Editing a minibinder against a peptidase C51 domain

The target was a peptidase C51 domain-containing protein, and the chain used here may represent just one domain of it. The site was a patch of beta strands bearing aromatic and lysine side chains, together with the neighbouring loops.

Target sequence: MTLDEFVKKYNGKKVDFDGRYGAQCVDLFRQYCSDVLNIPQPAGVTGAREFYTEYEKKPVEVKYLQKLPYPENKPIAGDVVIFDKMRGNPYGHIAIVIAADKNYIKVLEQDGYAQTGTKFAYWKYTHVLGFLRKREEA

Starting minibinder, 65 residues: DIESMDLSEKDKEALRNFYRFVNDPDGILSVTEEQYKAMKSVMKKLKDEYGSEEFEKIYDEYFKF

A model of the two together, with the target as the first chain:
Amino acid sequence: MTLDEFVKKYNGKKVDFDGRYGAQCVDLFRQYCSDVLNIPQPAGVTGAREFYTEYEKKPVEVKYLQKLPYPENKPIAGDVVIFDKMRGNPYGHIAIVIAADKNYIKVLEQDGYAQTGTKFAYWKYTHVLGFLRKREEA
Amino acid sequence: DIESMDLSEKDKEALRNFYRFVNDPDGILSVTEEQYKAMKSVMKKLKDEYGSEEFEKIYDEYFKF
Repeated sequence: MTLDEFVKKYNGKKVDFDGRYGAQCVDLFRQYCSDVLNIPQPAGVTGAREFYTEYEKKPVEVKYLQKLPYPENKPIAGDVVIFDKMRGNPYGHIAIVIAADKNYIKVLEQDGYAQTGTKFAYWKYTHVLGFLRKREEA
Repeated sequence: DIESMDLSEKDKEALRNFYRFVNDPDGILSVTEEQYKAMKSVMKKLKDEYGSEEFEKIYDEYFKF
């Protein structure tokens, strides 16, 4: 399915991909891997930041997604953005890029605390590690 | 000073949220779609009312979505 179809399907809904610990930011990423990226499921992580910081050890991600460091790379719609740990969040965060400019990144995201499920949010780039982008098939 | 401005309480809250988000040095805050729209709305009012180059620059720079 397309990014737009994914947004229409899940915006305002709780996504609990494998039933662990309720709806978390990683659950939305796993659903995106299945529905839009059409790639095998990435392995489990302790924190979302590990999808970036441990990228080289992750066979699915290495094979199907390219790692794009920030600020050397600009996000585009459909990228997966990964945030580092920050004050009050030792695990980091992972979300789907909808739009971006130099000040903000608009994402589709889900956190495990909110009762509202999947929603849009706007973030500064302060803790952005970088992006995972689907490789083009040759 | 936000509190002395001739704005509704809803608009003052949106302006407080914009100031807080812009001045978050730790970068830990995010903004919801509803908050963003409210911020954009009040900043447009201020841009139109005062018409200064500074307000136009802030609006054009920070409210592109």

All structures were computed rather than measured, and every effect on binding reflects how a structure prediction model judged the interface.

The target's strands supplied Y104, K106 and the stretch from F120 to W123, while its loops supplied M86, R87, N103, K124, T126 and H127. In the starting binder, the end of the first helix met target K124, and the following loop ran past M86, R87 and W123. Binder E33 and Y36, on the second helix, lay against target Y122, and the binder's C-terminal end covered the region around Y104. Below, residues numbered up to 65 belong to the binder and all higher numbers to the target. Each mutant was made from, and compared with, the best design so far, called the reference.

The first mutant combined V22P, I28R and L29F, and was expected to be a weaker binder. In the starting design, the V22 backbone hydrogen bonded to target K124, I28 rested on M86 and R87, and L29 only grazed W123. The mutant could not be placed reliably, so its contacts were unknown. Proline may have disturbed the first helix, or arginine may have been repelled by R87.

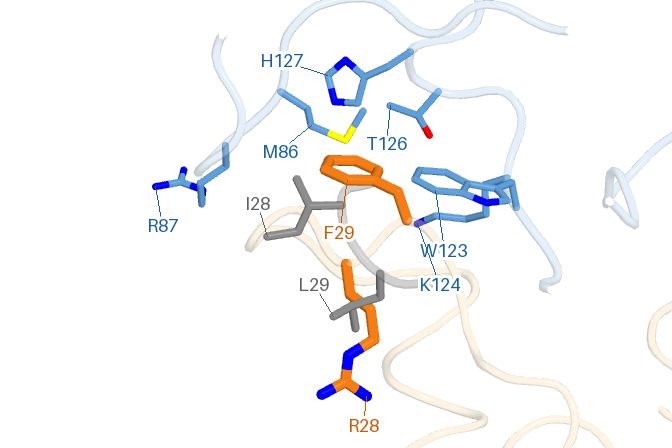
L29F and I28R near target M86, R87, W123 and K124, with old side chains in gray, new ones in orange and target residues in blue. Only one of the repeated predictions is pictured each time, with dashes for its possible hydrogen bonds; the text goes by what most predictions agree on, which may be fewer bonds.

V31E, in the binder's loop, was predicted to be neutral. Valine and glutamate made the same main-chain hydrogen bond with target Y122, which probably explains why so different a side chain was tolerated. Some neighbouring loop contacts were exchanged for others, and the starting design remained the reference.

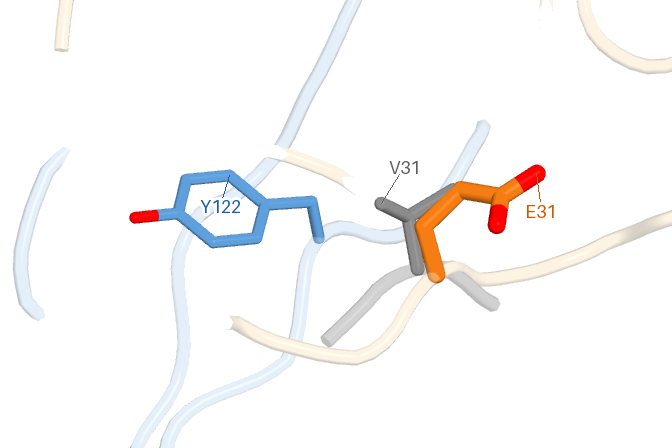
V31E beside target Y122.

With S30T, one position earlier in the loop, predicted affinity rose. Threonine sat on target W123 as serine had, while binder V31 gained packing against Y122 and I28 lost its contact with R87. Threonine adds a methyl group and favors an extended backbone, so it may have steadied this segment alongside the target strand. S30T was carried forward.

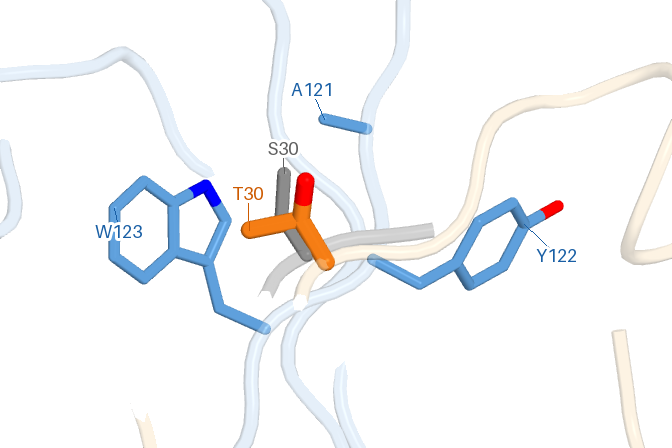
S30T with target A121, Y122 and W123.

At the C-terminal end, Y62V, K64R and F65Y together made the modelled interaction weaker. Y62 had lain against target N103 and Y104, and K64 against D101, but neither replacement held a lasting contact. F65 had nestled among A99, A100, D101, Y104 and Y122, whereas tyrosine only hydrogen bonded to Y104. Binder E61 also lost its salt bridge to K102. Extra packing by F21 and T30 apparently did not make up for the loosened end.

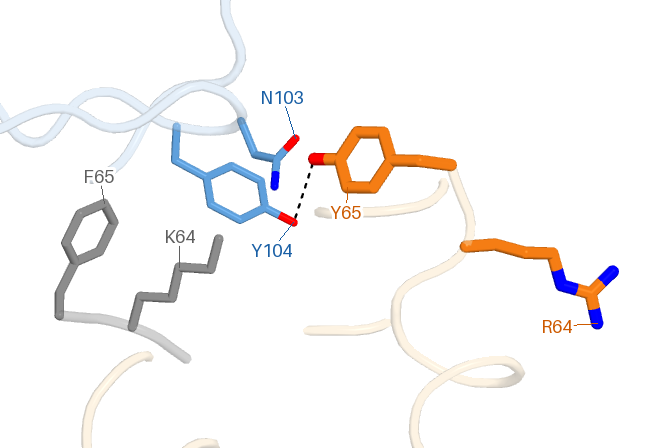
F65Y and K64R near target N103 and Y104, with the old binder superimposed on the new pose.

Y36W, on the second helix, left computed binding about where it was. Tyrosine had contacted target Y122, and the larger indole reached Y104 as well. Binder F21 gained packing on Y122 while V31 lost it, so the changes may have offset each other. The edit was not retained in the reference.

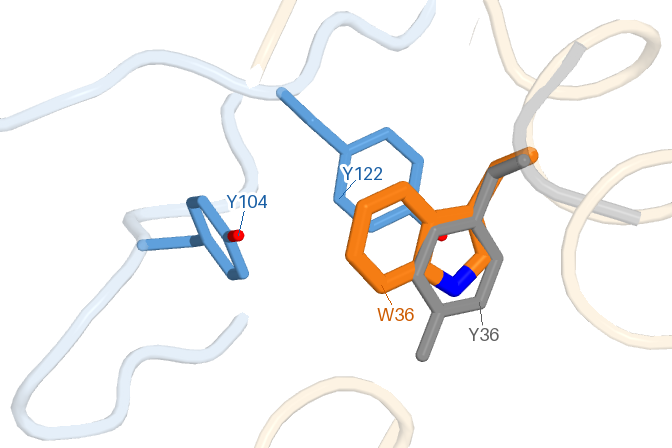
Y36W with target Y104 and Y122.

The loop edit I28L was predicted to be deleterious. Isoleucine had touched target M86, and leucine touched both M86 and R87, so the contacts did not explain the decline. One possibility is that branching at the beta carbon, which leucine lacks, helped to shape the loop.

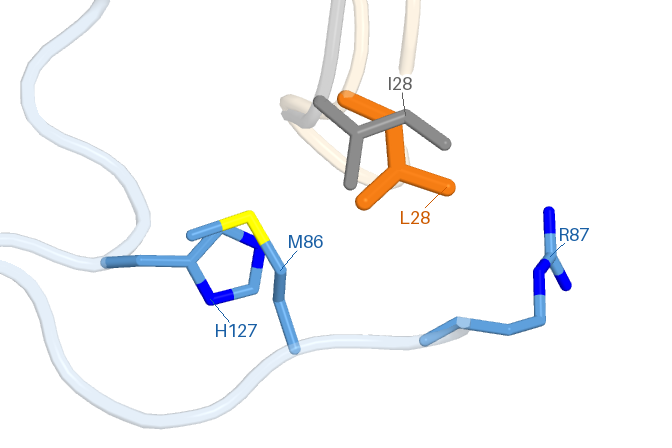
I28L near target M86, R87 and H127.

The mutant carrying L29I, E33F and Y36I was expected to be a much weaker binder. L29 had held no persistent contact, but E33 had formed a salt bridge with target K106 and a hydrogen bond with Y122, and both E33 and Y36 had leaned on that ring. No trustworthy arrangement emerged for the mutant. Removing both the carboxylate and the tyrosine from the second helix was a plausible cause, though the edits could not be separated.

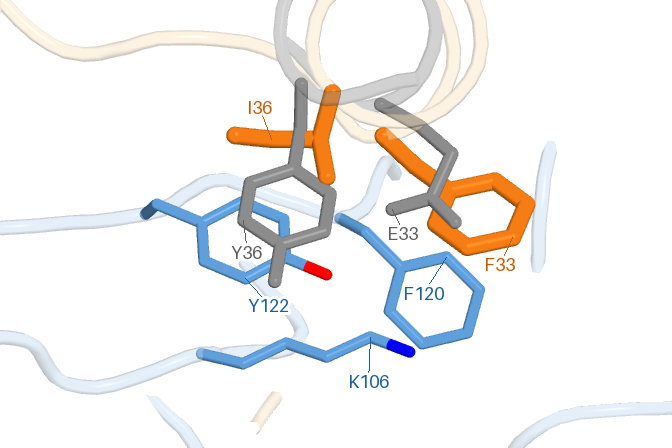
E33F and Y36I with target K106, F120 and Y122.

When the loop received I28Q, T30E and V31Y, predicted affinity fell steeply. Q28 kept the contact with target M86 and added packing and a hydrogen bond to the R87 backbone, while Y31 preserved valine's interactions with Y122. E30 stayed on W123, reached A121 and paired with K119, but it also came close to target E109. That repulsion may have outweighed the gains, and binder E61 lost a hydrogen bond to N103 as well.

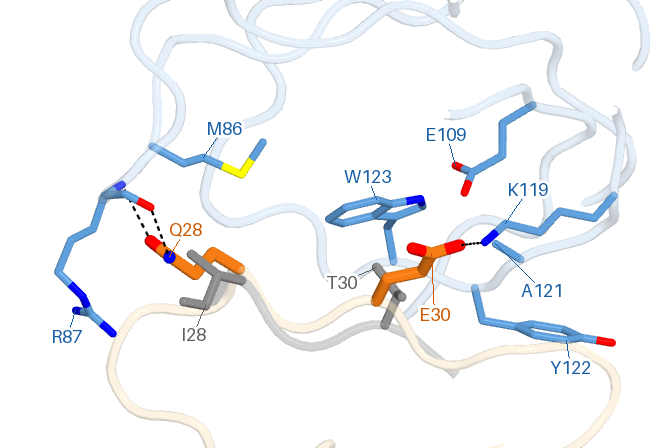
T30E and I28Q among target M86, R87, E109, K119, A121 and W123.

V31L with F65L was predicted to be neutral. L31 retained the main-chain bond and packing with target Y122, and L65 occupied the same niche as phenylalanine, suggesting that an aromatic ring was dispensable there. Binder F18 gained contact with Y104, and F21 with Y122 and W123, while E61 lost a hydrogen bond to N103 and K64 left D101. The reference did not change.

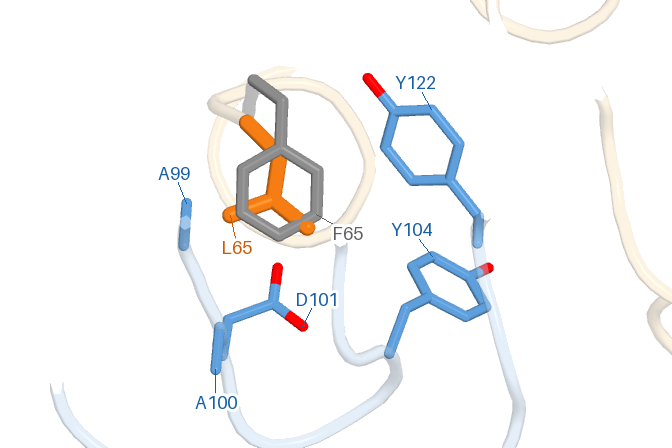
F65L among target A99, A100, D101, Y104 and Y122.

Pairing V22W with Y36L sent computed binding sharply down. W22 kept the backbone hydrogen bond to target K124, and L36 still touched Y122. Elsewhere, T30 gained contact with Y122 and E61 lost a hydrogen bond to N103, which hardly accounted for so large a drop. Leucine may have covered Y122 less well than an aromatic ring, or tryptophan may have fitted poorly on the first helix.

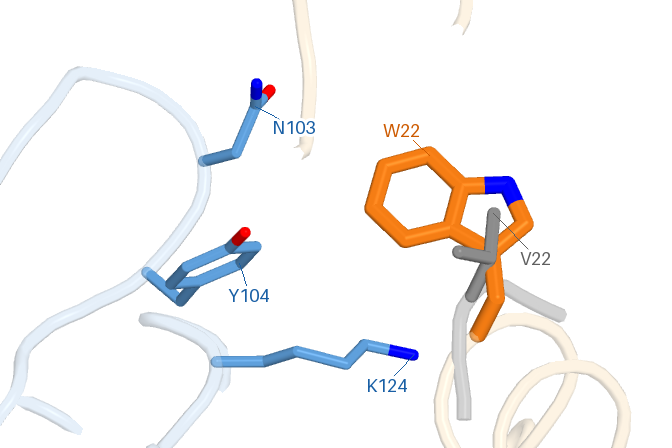
V22W near target N103, Y104 and K124.

With F18L, L29M and E33R, the modelled interaction became far weaker. Positions 18 and 29 had little or no contact before or after. At position 33, arginine gave up the salt bridge to target K106 and the interactions with Y122, settling on F120 with its positive charge near K106. Turning an attraction into a repulsion seemed the likeliest cause, although E33R was not tested alone.

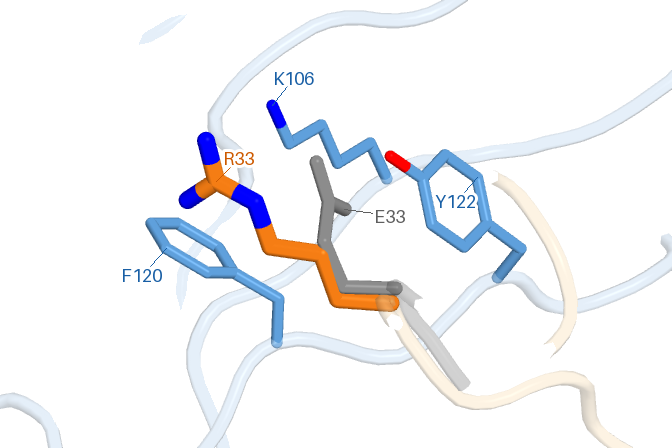
E33R with target K106, F120 and Y122.

Bringing V31L, Y36W and F65L together was predicted to be beneficial. L31 kept its main-chain bond to target Y122 but no longer packed against it, W36 spanned Y104 and Y122, and L65 preserved phenylalanine's contacts. Binder F18 gained Y104 and F21 gained Y122 and W123, although E61 lost its hydrogen bonds to N103. Since Y36W and the leucine pair had each been neutral, the side chains probably fitted around the two target tyrosines better as a set. All three joined S30T in the new reference.

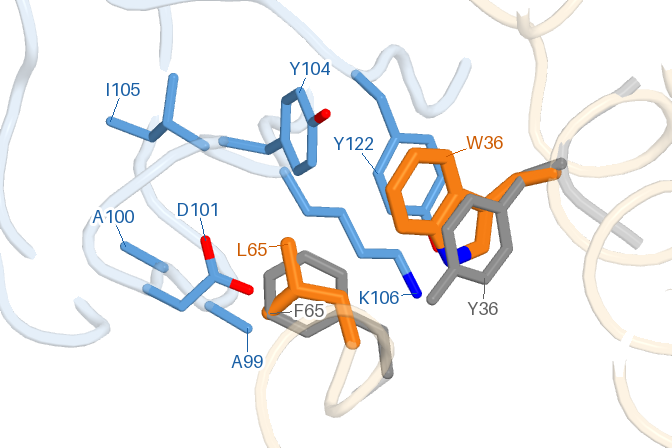
F65L and Y36W with target A99, A100, D101, Y104, K106 and Y122.

I28T and T32S left predicted affinity essentially unchanged. T28 rested on target M86 as isoleucine had, and S32, like the threonine before it, only brushed F120 and Y122. Tolerance of threonine at 28, where leucine had been deleterious, fitted the idea that beta branching mattered. Neither edit was kept.

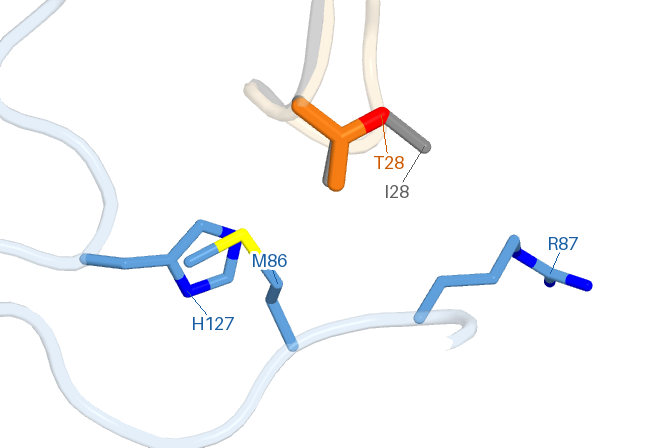
I28T near target M86, R87 and H127.

For D26N, E33I and L65R, computed binding went down. N26 kept the backbone hydrogen bond to target H127 but lost the salt bridge and packing with R87. I33 still touched F120 but could not pair with K106 or hydrogen bond to Y122, and R65 left the niche that leucine had filled. Binder E61 also lost its salt bridge to K102. Any of these losses could have contributed.

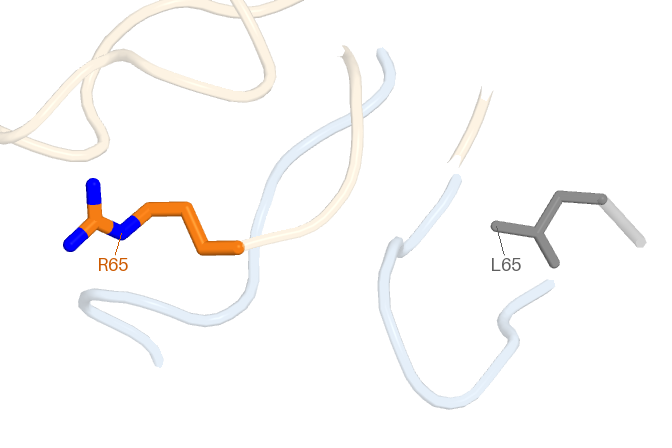
L65R with the old binder superimposed on the new pose and no target residue near enough to draw.

The combination of F21L, L31F and E33M was expected to give a weaker binder. On the first helix, L21 held on to target Y104 and K124 but no longer reached Y122 or W123. F31 added packing on Y104 and Y122, while M33 lay on F120 and Y122 without glutamate's polar bonds. In the loop, L29 gained contacts with K124, T126 and H127, and D26 lost its salt bridge to R87. The new contacts seemingly could not replace the lost charge pairs and F21's broad coverage.

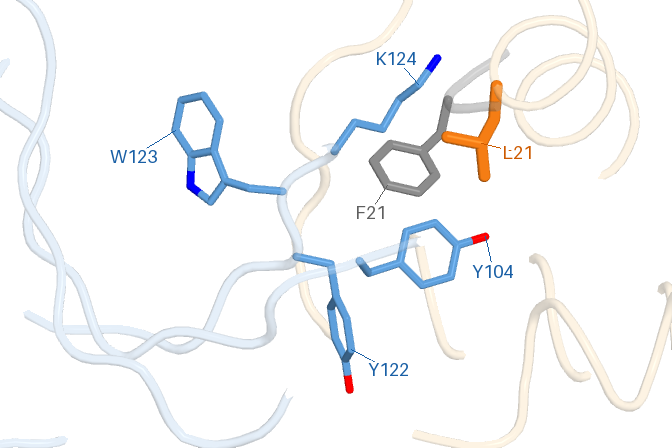
F21L with target Y104, Y122, W123 and K124.

N23H on the first helix and E56Q on the third made the modelled interaction stronger. Residue 23 only skimmed target K124 in either form, and residue 56 had no stable contact. Binder L65 gained N103 and lost A99, Y62 left N103, and E61 lost its salt bridge to K102. These contacts did not explain the gain, which may have come indirectly through helix conformation or overall charge. Both edits were carried forward.

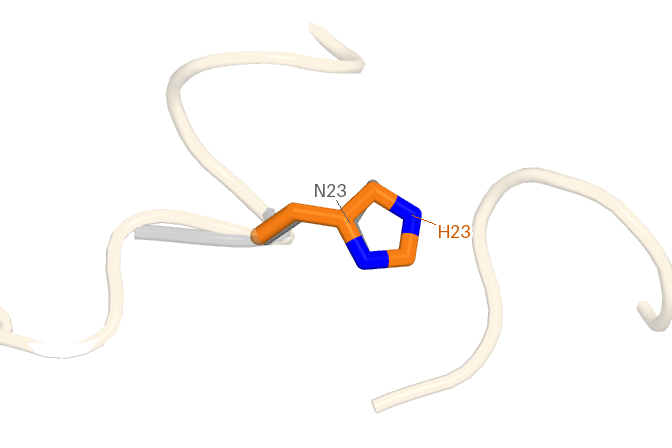
N23H, with no target residue close enough to be shown.

That mutant was the best design overall, carrying N23H, S30T, V31L, Y36W, E56Q and F65L. Its interface was predicted with confidence, and it was expected to be a much stronger binder than the starting design.

Final sequence: DIESMDLSEKDKEALRNFYRFVHDPDGILTLTEEQWKAMKSVMKKLKDEYGSEEFQKIYDEYFKL

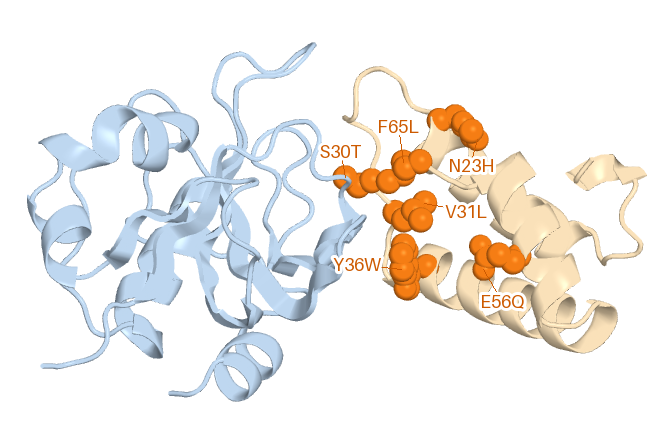
The whole final complex, with the target in pale blue, the binder in pale orange and side chains that differ from the start as orange spheres.

Taken together, the predictions favored hydrophobic coverage of target Y104, Y122 and W123. Binder F18, F21, W36 and L65 provided it, with W36 and the leucines at 31 and 65 helping only in combination. In the loop, they favored threonine at 30 against W123, the only edit beneficial on its own, and apparently a beta-branched residue at 28 against M86. Main-chain hydrogen bonds tied position 31 to Y122 and the end of the first helix to K124, while acidic side chains at 26 and 33 matched target R87 and K106. H23 and Q56 were favored as a pair, for no evident structural reason.

The predictions disfavored leucine at 28. Less certainly, because these edits came in groups, they argued against replacing E33, placing an acid at 30 near target E109, shrinking the aromatics at 21, 36 or 62 to aliphatic residues, and putting proline or tryptophan at 22 or tyrosine or arginine at 65. Added contacts alone were a poor guide, and the favored designs kept the charge pairs with R87 and K106 while filling in around the target's tyrosines.